Editing a nanobody against the potassium uptake protein TrkA

The target was the Trk system potassium uptake protein TrkA from Sedimentibacter.

Target sequence: MKILLVGGHTKLSYLAKLLKSSGHDVTIVNADKQLCEMLSDSHEVFAICGDGTKSSVLESANAAKMDAVIALTGNDASNLIICEISKKQFNIKTTLSIVNNPQNINMFKELGVDKCISAIQIFADFIEQM

Starting nanobody, numbered sequentially rather than by an antibody scheme: EVQLVESGGGLVQPGGSLRLSCAASGFASISSAPIHWVRRAPGKGEELVARINAYYGTTYYADSVKGRFTISADISKNTAYLQMNSLRVEDTAVYYCARAIITVDGGRPTDTPHHWGQGTLVTVSS

This is the structural model for those sequences.
Amino acid sequence: MKILLVGGHTKLSYLAKLLKSSGHDVTIVNADKQLCEMLSDSHEVFAICGDGTKSSVLESANAAKMDAVIALTGNDASNLIICEISKKQFNIKTTLSIVNNPQNINMFKELGVDKCISAIQIFADFIEQM
Amino acid sequence: EVQLVESGGGLVQPGGSLRLSCAASGFASISSAPIHWVRRAPGKGEELVARINAYYGTTYYADSVKGRFTISADISKNTAYLQMNSLRVEDTAVYYCARAIITVDGGRPTDTPHHWGQGTLVTVSS
């Protein structure tokens, strides 16, 4: 699959490596220039340095040719924008996102994000099941 | 660590040909970033000679070399090439290979070189 990763921090390299090892083509969009350089230098991933909430940046990353997008920023509003532009403007079939505030999970689903994950909610659910 | 190693420079007569190579080592892929050839003639500034961007599938050539120079890449060897034909005395320069990152700010993509090779000397002299 062709997978677009938008945003994220130092742990983005682990996700990119896992996806590459599974045979996927990975492109990253990240506003952090040093991270873009590191990932471009250390993996066979293409990196676009820019703000992923801007459609021009996603277009430069060939978003229209991507099978999936994963929104990984620390800002839930930005993640929703990324997913919305990806689905509506670029016709990406599959949108995934982290959800930083678990109270936003239902809003992500209602706004058409195909899969969303809140680590905080997962841990809370695990504790409750003990 | 990323290293770019140029080779293929030398002395050639006007009208001759040379092929420069830019071999990438480490994990860096020639196909995952734009590759530039830049030259610096004695007493002159830098000139972007050619660029290949396998991601966009595009090439660029300076007007001074159009029709004479061809940039290409061999992904299996992780190497970019500059084929230089019909060489002229004014092509005498140190030729550098660079690997760039694409930055998009205000809607236009731009290339920012961040790794450079050591350079290879091309001398065109009768």

All structures and effects on binding described here came from computation, not measurement.

The first trial made the edit I102L in the nanobody's CDR3 loop, where Ile102 lay against Phe46 and Ile48 of a target strand and formed a backbone hydrogen bond with its Cys49. Computed binding went down. Leucine kept these contacts, and nanobody Pro34 now met Phe46, so the loss may reflect isoleucine's greater preference for an extended backbone. The starting design remained the template, the best design so far and the basis for the next edit.

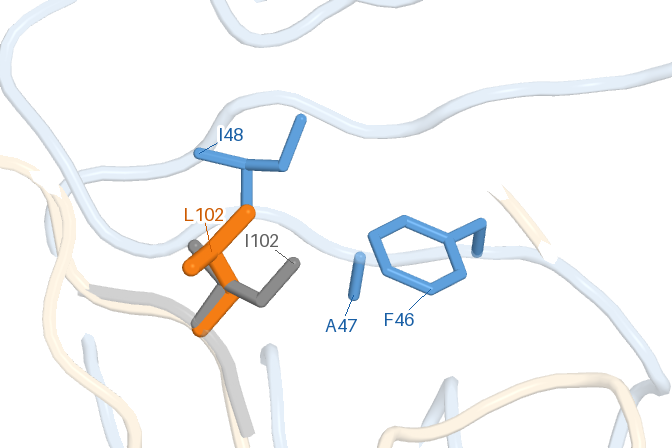
I102L is shown with the old side chain in gray, the new one in orange, and target Phe46, Ala47 and Ile48 in blue. The close-ups each come from a single predicted structure, whose polar contacts are dashed; the description keeps to bonds found in a majority of the models.

The second trial, I102P, replaced the same isoleucine beside target Phe46, Ile48 and Cys49. The edit was predicted to be damaging, and no reliable pose emerged. Proline lacks an amide hydrogen and restricts the backbone, which probably disturbed pairing with the target strand.

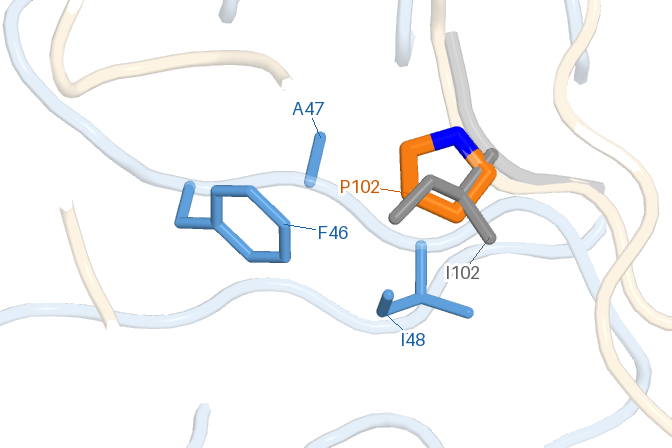
I102P is shown beside target Phe46, Ala47 and Ile48.

In CDR2, Y56Q replaced a tyrosine that hydrogen-bonded to the backbone of target Ser60. Computed binding hardly moved, and the edit was not kept. Glutamine preserved that bond and also touched target Phe46, suggesting that the aromatic ring was dispensable.

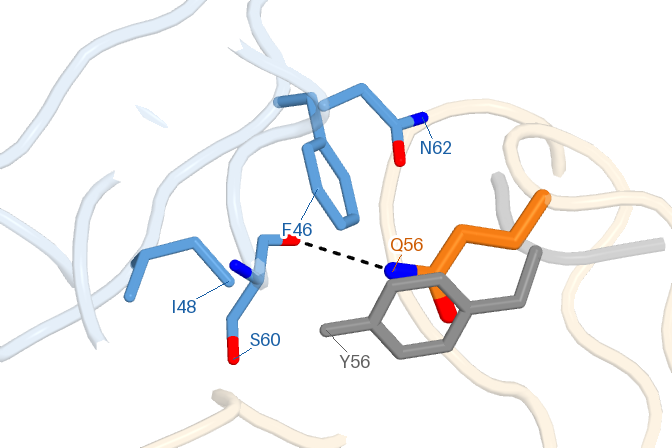
Y56Q appears with target Phe46, Ile48, Ser60 and Asn62.

H114F altered a CDR3 histidine that rested against Glu37 in a target helix. The edit was predicted to be tolerated, without benefit, so the template kept histidine. Phenylalanine also rested on Glu37, and although contacts shifted elsewhere, one ring apparently served about as well as the other.

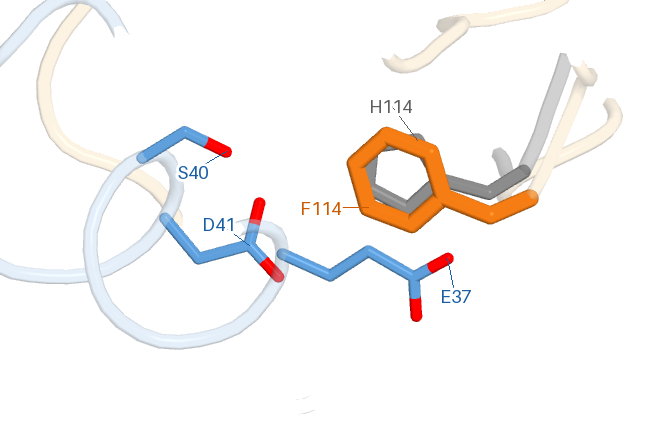
H114F is drawn near target Glu37, Ser40 and Asp41.

The next trial, T103L, changed a CDR3 threonine in contact with target Cys49. It was expected neither to help nor to hurt and was left out. Leucine touched only the same cysteine, so its extra nonpolar bulk seemed to find no new partner.

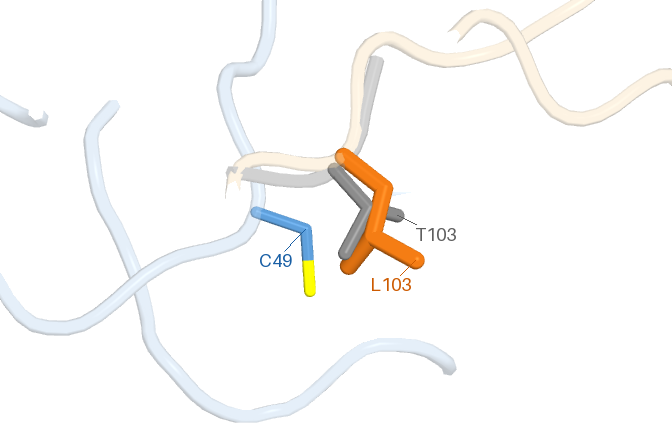
T103L is shown next to target Cys49.

I101M exchanged a CDR3 isoleucine that contacted Cys36 and Glu37 of the target helix and Ala47 of the strand. This edit was expected to hurt, and isoleucine stayed. Methionine retained the helix contacts but reached target Cys49 instead of Ala47. A compact, branched side chain may fit this junction better than a long, flexible one.

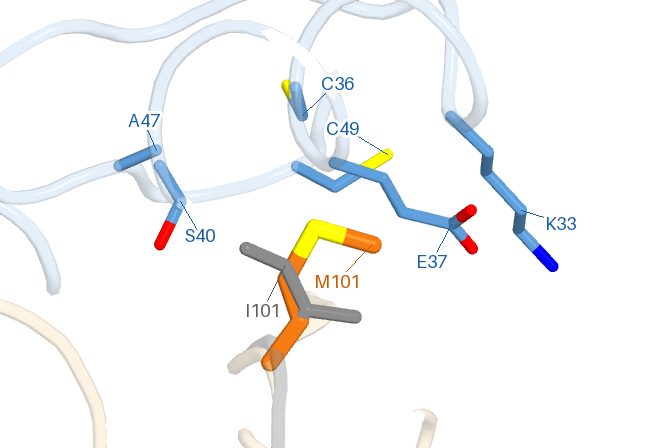
I101M appears among target Lys33, Cys36, Glu37, Ser40, Ala47 and Cys49.

In CDR1, P34M replaced a proline that had no consistent contact with the target. Computed binding went down sharply, and the edit was discarded. The complex could not be modelled with confidence, so contacts offered no explanation. Proline may have supported the loop's shape, or methionine may have been too large for the space.

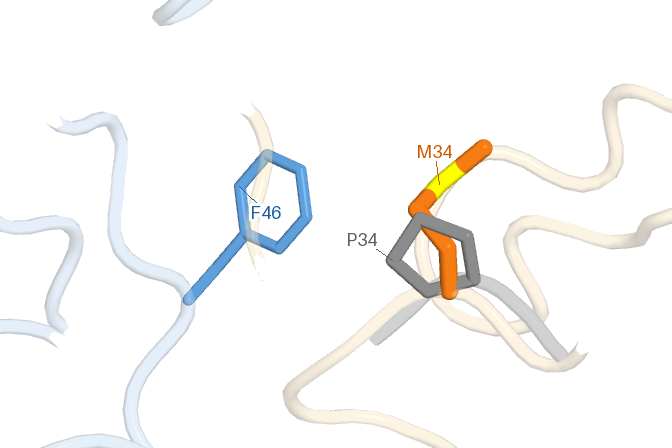
P34M is shown with target Phe46.

S32D changed a CDR1 serine that only grazed target Ser40, Val45 and Phe46. Computed binding stayed about level, leaving the template unchanged. Aspartate settled against target Glu44 and Val45, while nanobody Ser29 lost touch with Glu44. Any gain may have been offset by that loss or by bringing like charges together.

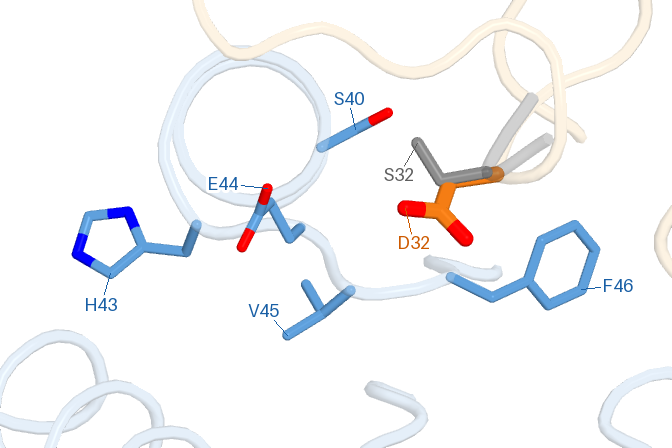
S32D is drawn with target Ser40, His43, Glu44, Val45 and Phe46.

Y55F removed the hydroxyl from a CDR2 tyrosine lying against target Phe46. The edit was predicted to be neutral and was not adopted. Phenylalanine held that contact and added target Thr27, Ala61 and Asn62. The ring appeared sufficient here, and touching more residues brought no evident advantage.

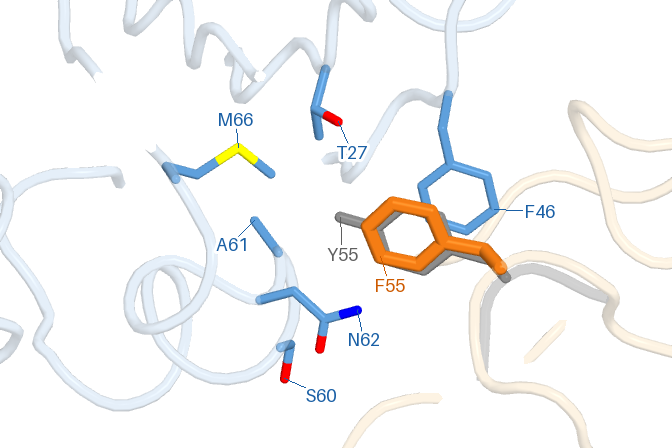
Y55F appears with target Thr27, Phe46, Ser60, Ala61, Asn62 and Met66.

I102F put an aromatic ring where the CDR3 isoleucine met target Phe46 and Ile48. Computed binding went down, and the template stood. Those contacts and the backbone bond to target Cys49 survived, but nanobody His115 lost its hydrogen bond to target Asp41. With leucine, proline and phenylalanine all falling short, the position seemed to favor isoleucine's β-branched shape over nonpolar character alone.

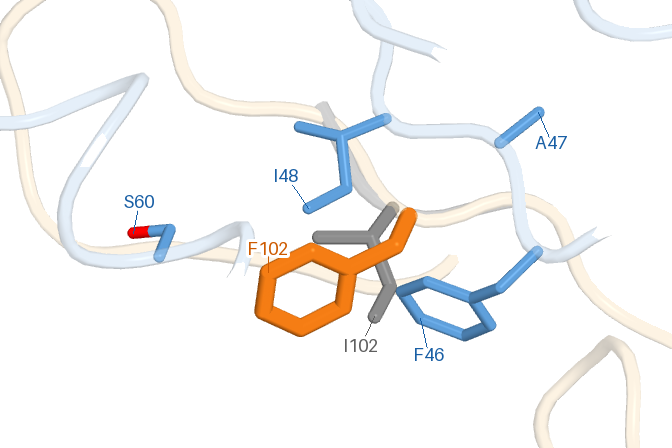
I102F is shown beside target Phe46, Ala47, Ile48 and Ser60.

F27L replaced a CDR1 phenylalanine that leaned on target Ser42. Computed binding went up, and this design became the template. Leucine lay against target Asp41 instead. Elsewhere, nanobody Ala28 and Asn53 gained contacts with target His43 and Phe46, respectively, and nanobody Tyr55 hydrogen-bonded to target Asp25. The smaller side chain may have seated CDR1 better at the helix end. The Asn53 and Tyr55 contacts were a less likely cause, having also appeared with the neutral H114F.

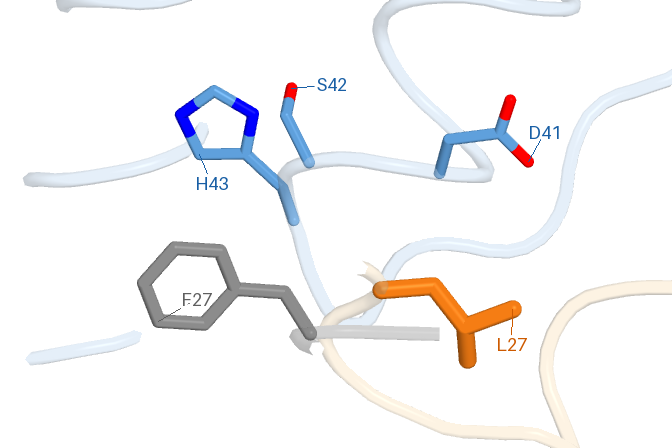
F27L is drawn near target Asp41, Ser42 and His43.

S32F was made on this new template, in which the CDR1 serine hydrogen-bonded to target Ser40 through both backbone and side chain. The edit was predicted to be advantageous and was carried forward. Phenylalanine gave up the side-chain bond and covered target Glu44 and Val45, while nanobody Ala28 and Ser29 lost their contacts with target His43 and Glu44. Aspartate had reached the same residues on the earlier template without benefit, suggesting that a broad, uncharged surface suited this patch.

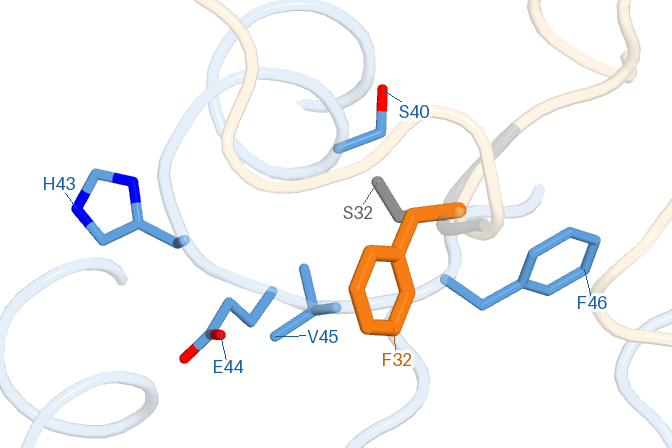
S32F appears with target Ser40, His43, Glu44, Val45 and Phe46.

A33S added a hydroxyl to the neighboring CDR1 alanine, which lightly brushed target Ser40 and Phe46. It was expected to hurt and was dropped. Serine made only faint contact with Phe46. Nanobody Tyr55 lost its bond to target Asp25, while Tyr56 gained one to the backbone of target Ala61. The new hydroxyl may have been partly shielded from water without finding a partner.

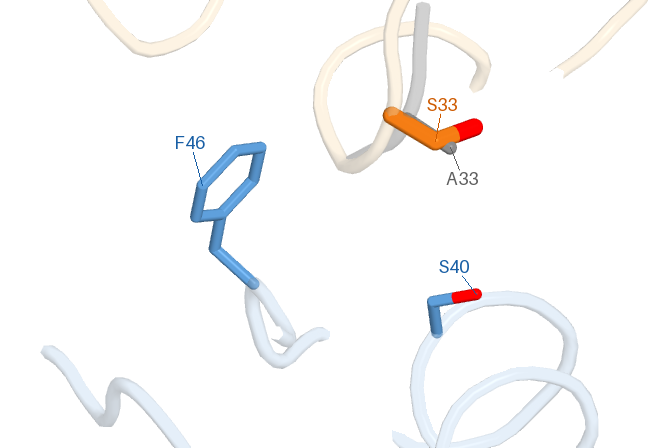
A33S is shown with target Ser40 and Phe46.

H114Y returned to the CDR3 histidine resting on target Glu37. Computed binding went up, and the edit joined F27L and S32F in the template. Tyrosine kept the Glu37 contact and extended to target Asp41, both touching it and hydrogen-bonding to it. Because phenylalanine had been neutral, a hydroxyl donating to the carboxylate was the likely source of the gain, although the two edits were tested on different templates.

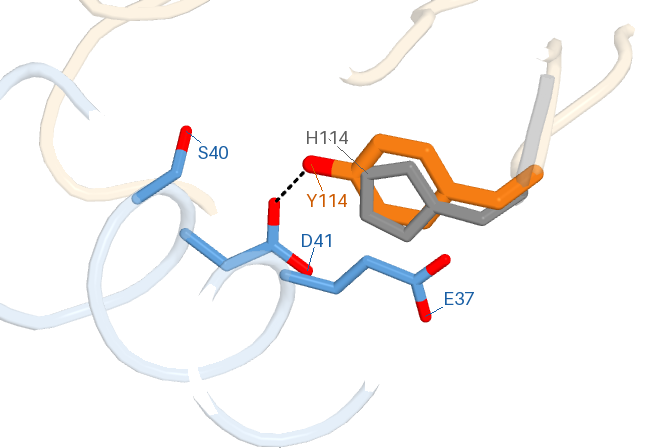
H114Y is drawn near target Glu37, Ser40 and Asp41.

In CDR2, N53F replaced an asparagine that sat against target Phe46. The edit was predicted to be tolerated but no better, and asparagine was retained. Phenylalanine also met Phe46, and nanobody Ile101 gained contact with target Ala47. However, nanobody Phe32, Tyr55 and Tyr56 lost hydrogen bonds to target Ser40, Thr27 and Ser60, respectively, which may have cancelled any improvement in packing.

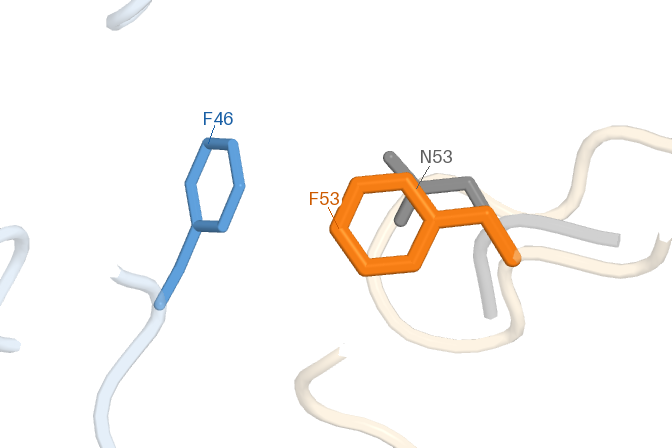
N53F is shown next to target Phe46.

Y114N exchanged the CDR3 tyrosine that spanned target Glu37 and Asp41 and hydrogen-bonded to the latter. This was predicted to be severely damaging, so tyrosine stayed. Asparagine touched only Glu37. Nanobody Phe32 and Arg99 also lost hydrogen bonds to target Ser40, and Ile101 parted from target Lys33. Since histidine, phenylalanine and tyrosine had all been accommodated, a ring probably helped support this region, whereas asparagine seemed too small to do so or to reach Asp41.

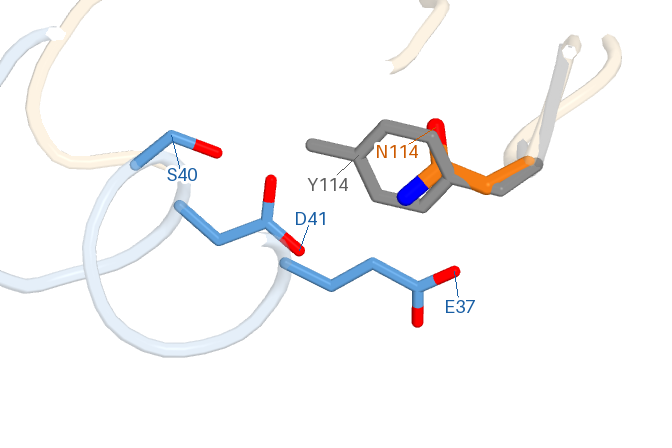
Y114N appears with target Glu37, Ser40 and Asp41.

The best design overall combined F27L, S32F and H114Y. Its computed binding was far better than that of the starting nanobody, and its interface was modelled with confidence.

Final sequence: EVQLVESGGGLVQPGGSLRLSCAASGLASISFAPIHWVRRAPGKGEELVARINAYYGTTYYADSVKGRFTISADISKNTAYLQMNSLRVEDTAVYYCARAIITVDGGRPTDTPYHWGQGTLVTVSS

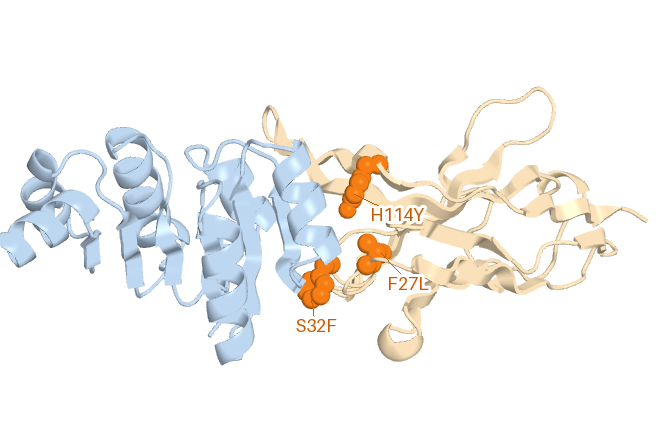
The whole final complex is shown with the target in pale blue, the nanobody in pale orange, and the side chains that differ from the start as orange spheres.

The predictions favored a binder that engaged both the target strand from Glu44 to Cys49 and the helix bearing Glu37, Ser40 and Asp41. Along the strand, nanobody Ile102 and Val104 paired their backbones with target Cys49, and isoleucine was preferred to every replacement tried at positions 101 and 102. At the helix, target Asp41 formed a salt bridge with nanobody Arg99 and hydrogen bonds with His115 and the Ala28 backbone, though these positions were never edited. Nearby, the predictions favored a medium-sized aliphatic side chain at nanobody position 27, an uncharged aromatic one at 32, and a ring able to donate a hydrogen bond to Asp41 at 114. Nanobody positions 53, 55, 56 and 103 each accepted the one alternative tried, without gain. The edits to avoid, by these predictions, were replacing either isoleucine at 101 or 102, adding a hydroxyl at 33 and, above all, putting methionine in place of Pro34 or a short polar side chain at 114.